User: What surface does this nanobody cover on its target, the COX assembly mitochondrial protein from Protostomia?

Target: MTESANTSKYADTTKGPLGLGDPNDTSLRKVELNVKIPQKMRDKARTEKCVELVKAFEECVRNNKFLFFMNCRAENKLMQECQGKWWNDEEFRKECTKEYLEERAEYRRTGITVIPNKLHR

Starting nanobody: QVQLVESGGGMVQPGGSLRLSCAASGFTISDSSMSWVRRAPGKGPEWVSYINPKGDLKIYADSVKGRFTISRDNAKNTLYLQMNSLKPEDTALYYCARDDLDDDDGKIYWGQGTQVTVSS

A model of the two together, with the target as the first chain:
Amino acid sequence: MTESANTSKYADTTKGPLGLGDPNDTSLRKVELNVKIPQKMRDKARTEKCVELVKAFEECVRNNKFLFFMNCRAENKLMQECQGKWWNDEEFRKECTKEYLEERAEYRRTGITVIPNKLHR
Amino acid sequence: QVQLVESGGGMVQPGGSLRLSCAASGFTISDSSMSWVRRAPGKGPEWVSYINPKGDLKIYADSVKGRFTISRDNAKNTLYLQMNSLKPEDTALYYCARDDLDDDDGKIYWGQGTQVTVSS
Repeated sequence: MTESANTSKYADTTKGPLGLGDPNDTSLRKVELNVKIPQKMRDKARTEKCVELVKAFEECVRNNKFLFFMNCRAENKLMQECQGKWWNDEEFRKECTKEYLEERAEYRRTGITVIPNKLHR
Repeated sequence: QVQLVESGGGMVQPGGSLRLSCAASGFTISDSSMSWVRRAPGKGPEWVSYINPKGDLKIYADSVKGRFTISRDNAKNTLYLQMNSLKPEDTALYYCARDDLDDDDGKIYWGQGTQVTVSS
């Protein structure tokens, strides 16, 4: 199925209930594929999938002060391996894409962007 | 030749702000974790802040958390430290450092430092 024939207009802000786009549209723009979804993947891996390993590295750095570069290599490696695993996981990418589309649909219905408790960008 | 050059230091009153810069040459910082380290007169080095290569993990020493912000601009090959609400105990020579946690050769590269003096 080629999505290039889908005539959804990116600049047409009159579509959808608030003119913000069709909430039911599932097509993705280049910036969404190449920037926003990858950002979501990195954020979820850090805050949800690898949270305990990230916390362990952060605590190691704070406890070792100047010496963290010698003393926290194992914690860094475990954290990086976990994040790399999820970065390369195709089902995780699909999950993040689905969540992104759900958030975009909610924005298109309500005009409200959920403000994250932490910086995602 | 790998080089790190810090700038932006100076004299400020308590409560003031400064923004330090660290220009890197001879390597691309986008692949490296980076840190700020400071050395007060008569004291050993004190780690201040860490930032990972992507810039989405930032860690601060308790003494500066909430007042200092580390950031990077990988396109400009430059590291920054925004320092707000400065206190006399922040007086130090500030260095940026490349933290080679990825175990190439374990070397840490330092700049010459930039002096920050906080006094009334």

Reply: It covers a largely helical surface where target F57, F66, F68 and F69 form an aromatic patch, bordered by charged residues such as R42, R62 and R73. Numbering is sequential along each chain, with no antibody scheme. All structures and binding effects here are computed, not measured.

User: What happens with D99->Y in the binder's CDR3?

Reply: The aspartate rests against target F68. Replacing it brings a predicted gain, and this variant becomes the parent sequence, the basis for the next substitution and comparison. Tyrosine reaches both target F68 and F69, and an uncharged ring probably suits these phenylalanines better than a carboxylate does.

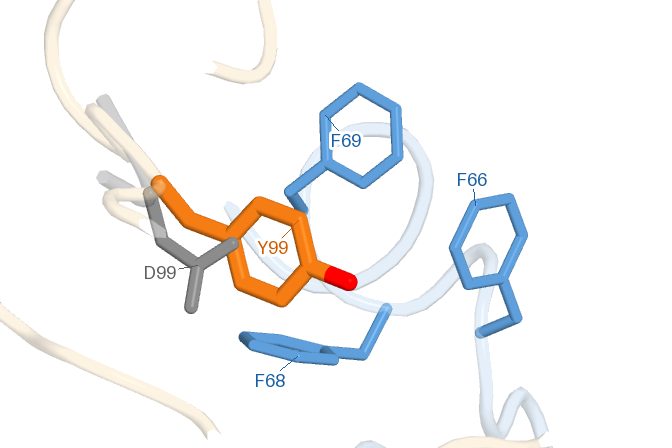
D99->Y beside target F66, F68 and F69, with the old side chain gray, the new one orange and target residues blue. Here and below, any dashes link polar atoms that lie close in one sampled model; the text goes by what most predictions agree on, which may be fewer bonds.

User: And S35->Y in CDR1?

Reply: Serine only grazes target F68. The predicted loss is large, so the parent sequence stays. The new tyrosine meets target F68 and F69, but binder Y99 trades F68 for target R73, while binder W47 and I59 lose target F66 and R62, respectively. The extra ring may crowd its neighbors out of place.

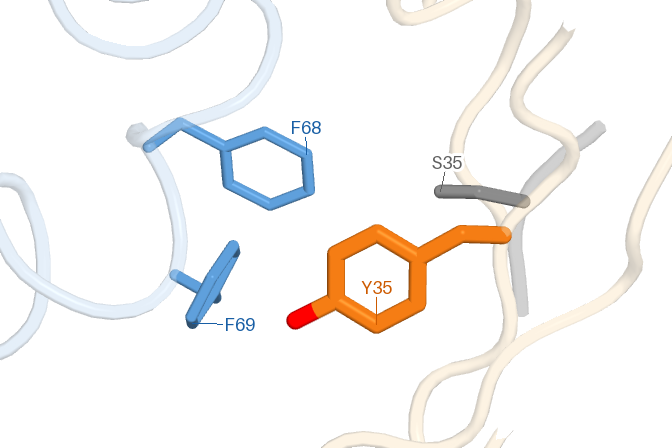
S35->Y with target F68 and F69.

User: What about K54->A with D56->Y in CDR2?

Reply: Binder K54 lies against target R42. Binder D56 forms a salt bridge with that arginine, sits near the like-charged target D43 and has a backbone hydrogen bond to target R46. The pair gives a large predicted loss and is dropped. Alanine makes no lasting contact, tyrosine touches target R42 and hydrogen-bonds to Q83, and binder L57 loses target R46. Either lost lysine packing or added bulk could be responsible.

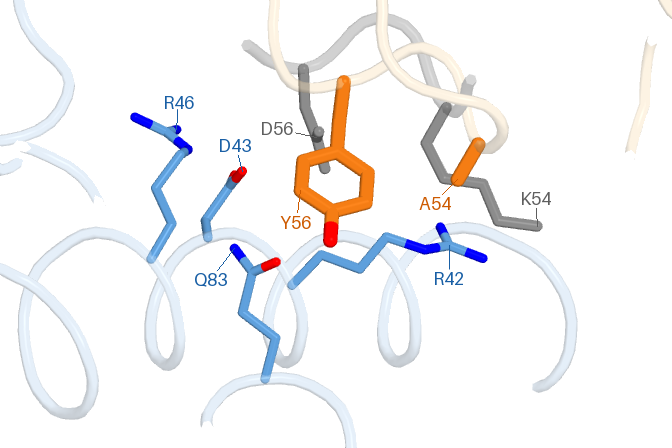
K54->A and D56->Y with target R42, D43, R46 and Q83.

User: Suppose D56->Y comes with L101->R in CDR3?

Reply: Binder D56 pairs with target R42, while L101 nestles among target F57, F68, F69 and N76, with a backbone hydrogen bond to R73. A large loss is predicted, and neither change is kept. The variant cannot be placed reliably, so its contacts are unknown. Arginine's charge plausibly fits the aromatic patch poorly, though the tyrosine may contribute.

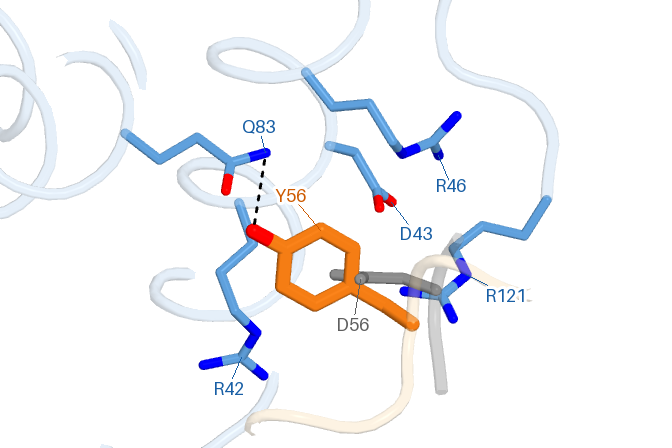
D56->Y with target R42, D43, R46, Q83 and R121.

User: How do L101->M and G106->P fare in CDR3?

Reply: Leucine occupies that same patch, and glycine has no stable target contact. Together the substitutions yield a predicted gain and enter the parent sequence. Methionine touches target F68, F69, R73 and N76, and proline meets F69, M70 and R73, although the backbone hydrogen bonds from binder positions 100 and 101 to R73 disappear. Broader nonpolar contact or a stiffer loop may help, but neither substitution can be credited alone.

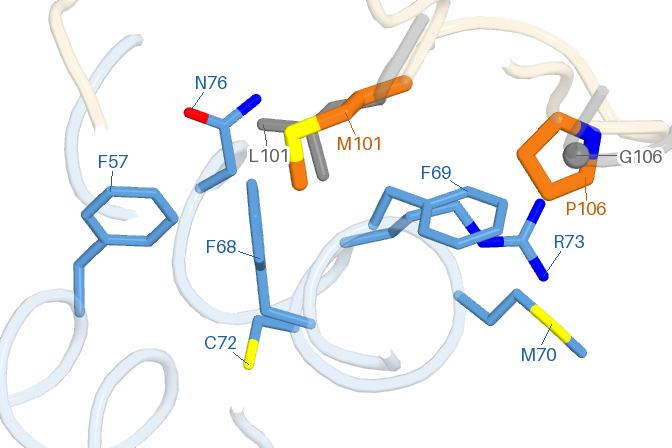
L101->M and G106->P with target F57, F68, F69, M70, R73 and N76.

User: What follows from D56->E and L57->P in CDR2?

Reply: Binder D56 bridges to target R42, and L57 lies across target R46, F57, E58 and M79. This variant is set aside with a large predicted loss. Glutamate loses the bridge, instead touching target R46 and making a backbone hydrogen bond to Q83. Proline meets target V54, E58 and M79 but misses F57. That missing contact, or proline's backbone constraint, may be the cost.

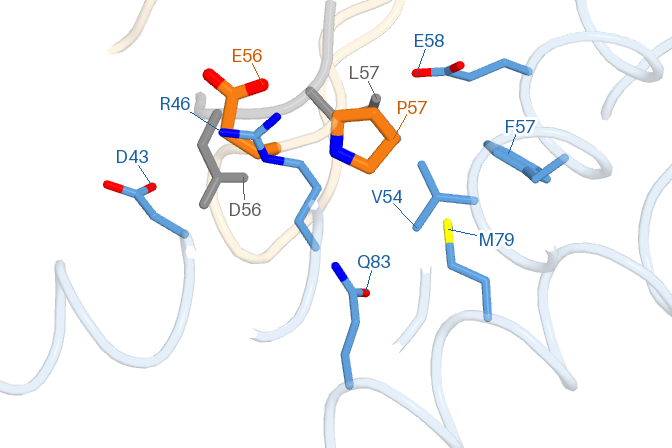
D56->E and L57->P with target R46, V54, F57, E58, M79 and Q83.

User: And Y99->V with I108->M in CDR3?

Reply: Tyrosine contacts target F68 and F69, and isoleucine contacts F66 and F69. The result is a predicted gain, making this the parent sequence. Valine keeps both of tyrosine's partners, and methionine spans all three rings. Binder M101 also reaches target F57, and binder D103 forms a salt bridge with target K77. A compact residue beside a flexible one may let the loop settle closer.

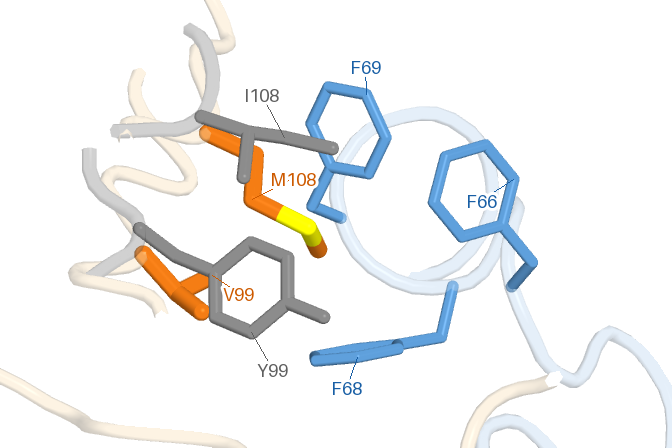
Y99->V and I108->M with target F66, F68 and F69.

User: What do V99->I and P106->G do to that loop?

Reply: Valine sits against target F68 and F69, proline against F69, M70 and R73. Predicted binding is essentially unchanged, so the parent sequence stands. Isoleucine retains only target F68 and glycine merely brushes F69 and R73. However, target R73 gains packing from binder M101 and a backbone hydrogen bond from binder D104. These may compensate, suggesting that proline is not indispensable.

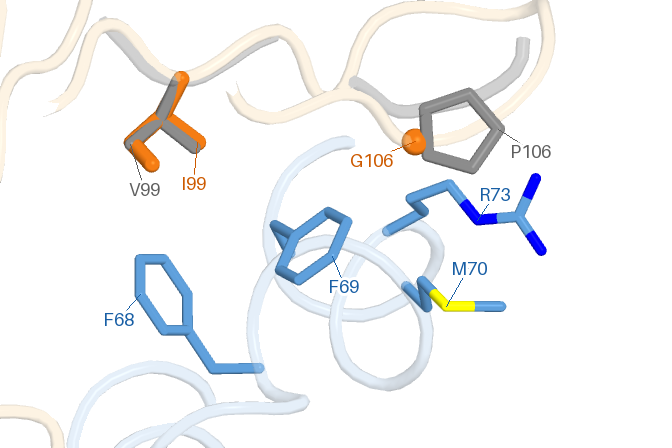
V99->I and P106->G with target F68, F69, M70 and R73.

User: What about D56->G alone?

Reply: This CDR2 aspartate pairs with target R42, near D43 and R46. Removing its side chain is neutral in the prediction, and the parent sequence keeps D56. Glycine preserves the backbone hydrogen bond to target R46. The salt bridge goes, but so do two like-charge encounters: binder D56 with target D43, and binder K54 with target R42. These effects may cancel, so the earlier losses involving position 56 probably reflect more than a broken bridge.

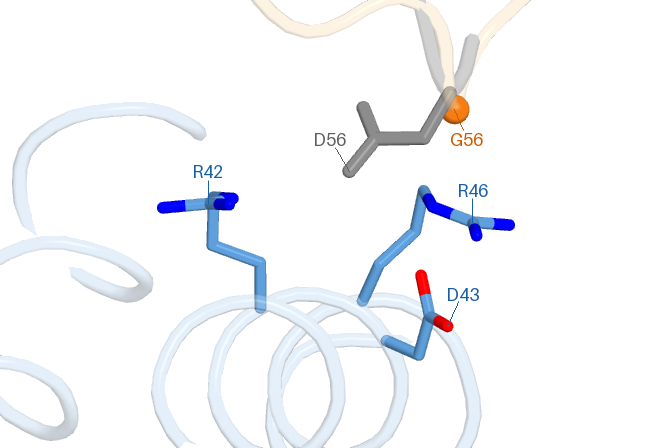
D56->G with target R42, D43 and R46.

User: How about K58->Q and I59->R in CDR2?

Reply: Lysine skims target R121, whereas isoleucine fits against target F57, E58, V61 and R62. The prediction is a large loss, with no dependable bound arrangement, and both are discarded. A likely cause is placing arginine on a partly nonpolar site beside target R62, though its effect is not isolated.

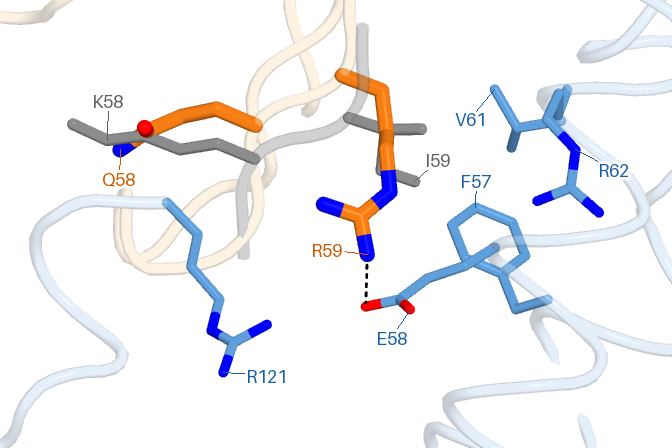
K58->Q and I59->R with target F57, E58, V61, R62 and R121.

User: And K58->I with D103->A in CDR3?

Reply: Binder K58 hardly reaches target R121, while D103 has a salt bridge to target K77 and a backbone hydrogen bond to R73. Predicted binding holds level, leaving the parent sequence in place. Isoleucine finds no steady partner, alanine keeps the backbone bond, and binder V99 loses target F69. This salt bridge also appears dispensable, perhaps because water competes for its charges.

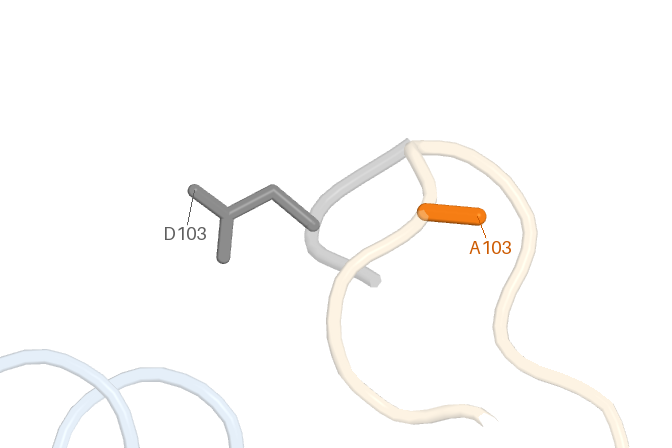
D103->A, with the old binder laid onto the new pose and no target residue close enough to draw.

User: What happens with M101->S and P106->Y in CDR3?

Reply: Methionine contacts target F57, F68, F69 and N76, and proline covers F69, M70 and R73. A large predicted loss rules out carrying these forward. The modelled placement is too uncertain to give contacts. Serine may leave the aromatic patch underfilled, or tyrosine may be too bulky for the loop.

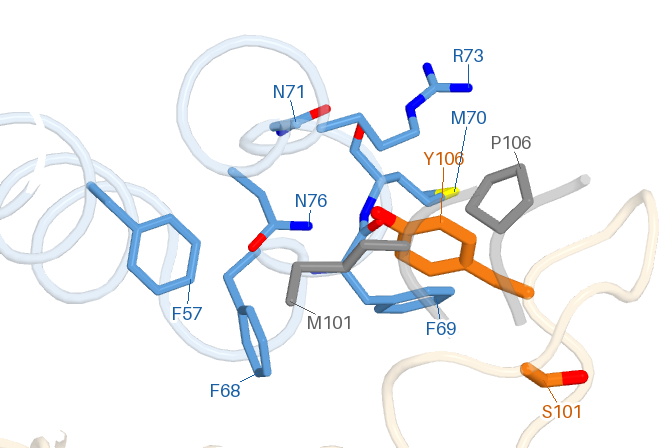
M101->S and P106->Y laid onto the parent sequence's pose, with target F57, F68, F69, M70, R73 and N76.

User: What about D56->K with I59->F in CDR2?

Reply: Aspartate bridges to target R42, and isoleucine touches target F57, E58, V61 and R62. This variant shows a predicted loss and is not retained. Lysine only brushes target D43 and R46, while phenylalanine keeps isoleucine's partners except R62. That arginine also loses binder W47 but gains a salt bridge with binder D62, and binder L57 loses target E58. The larger ring may disturb packing, and the target's arginines may repel lysine.

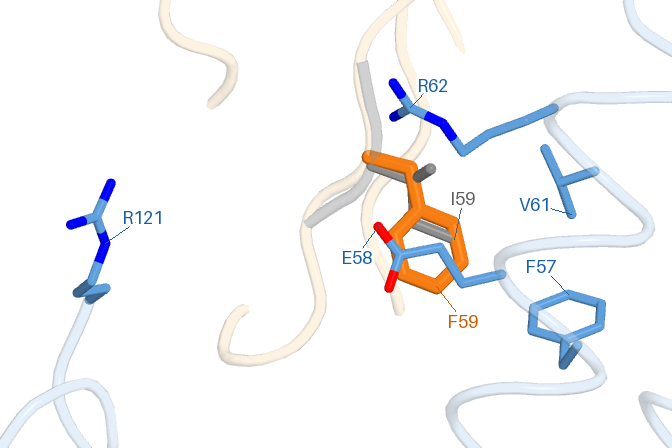
I59->F with target F57, E58, V61, R62 and R121.

User: And M101->H with P106->Y?

Reply: In CDR3, methionine lies among target F57, F68, F69 and N76, with proline against F69, M70 and R73. The predicted loss is large, and the parent sequence stays. No trustworthy pose emerges. Histidine may be too polar here, but both variants containing Y106 fare badly, so the tyrosine could explain either result.

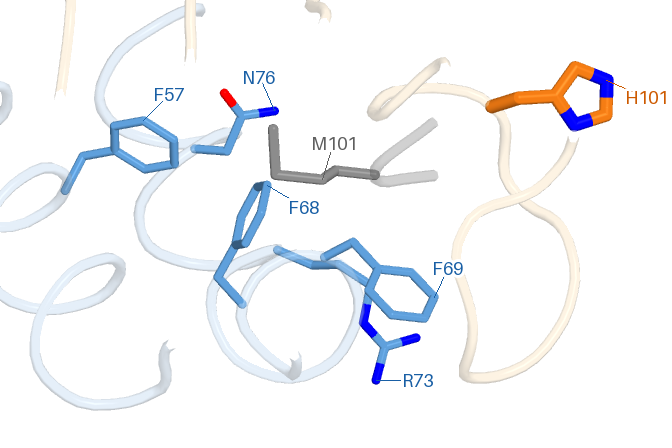
M101->H laid onto the parent sequence's pose, with target F57, F68, F69, R73 and N76.

User: How do K58->R in CDR2 and D100->E in CDR3 fare?

Reply: Lysine has only marginal contact with target R121, as aspartate does with target F69. No appreciable change is predicted, and neither is adopted. Arginine has no persistent partner and glutamate still just grazes F69, as might be expected for charge-preserving changes at the interface's edge.

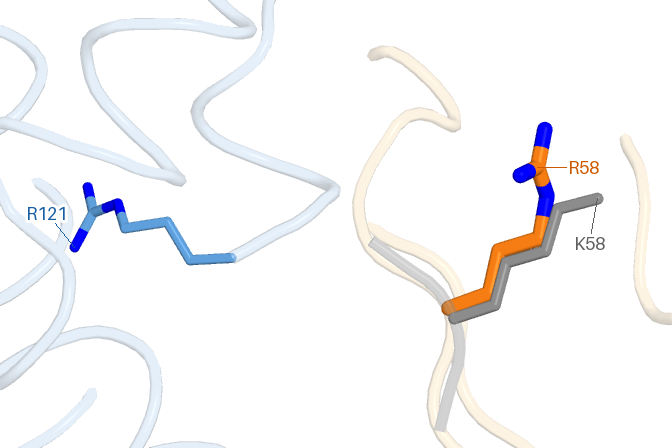
K58->R with target R121.

User: Which design comes out best overall?

Reply: The variant carrying D99->V, L101->M, G106->P and I108->M shows a large predicted gain over the start, with a confidently modelled interface.

Its sequence: QVQLVESGGGMVQPGGSLRLSCAASGFTISDSSMSWVRRAPGKGPEWVSYINPKGDLKIYADSVKGRFTISRDNAKNTLYLQMNSLKPEDTALYYCARVDMDDDDPKMYWGQGTQVTVSS

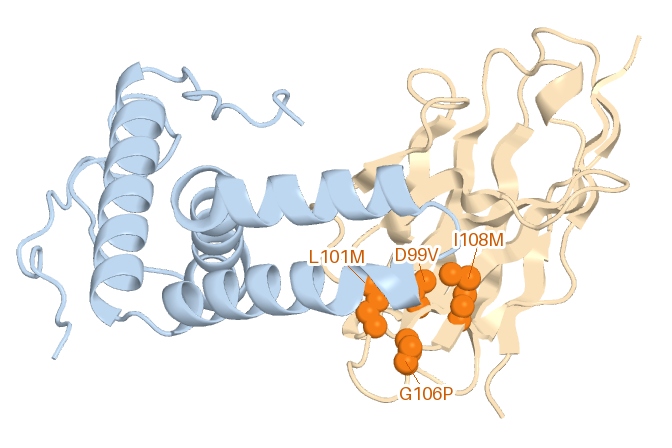
The whole final complex, with the target pale blue, the binder pale orange and side chains that differ from the start as orange spheres.

User: What does this target want from a binder?

Reply: The predictions favor nonpolar coverage of its phenylalanines. In CDR3, binder V99, M101 and M108 supply compact or flexible hydrophobic side chains, while P106 extends contact toward target M70 and R73. In CDR2, binder Y50 and the aliphatic L57 and I59 surround target F57. Binder framework residues V37, P45 and W110 cover target F66, and W47 meets target F68, though no variant tests them.

The salt bridges from binder positions 56 and 103 seem to matter less, and position 58 appears tolerant. The predictions disfavor tyrosine at binder position 35. With less certainty, because the substitutions come in pairs, they also argue against larger residues at 56, proline at 57, arginine or phenylalanine at 59, polar or charged residues at 101, and tyrosine at 106.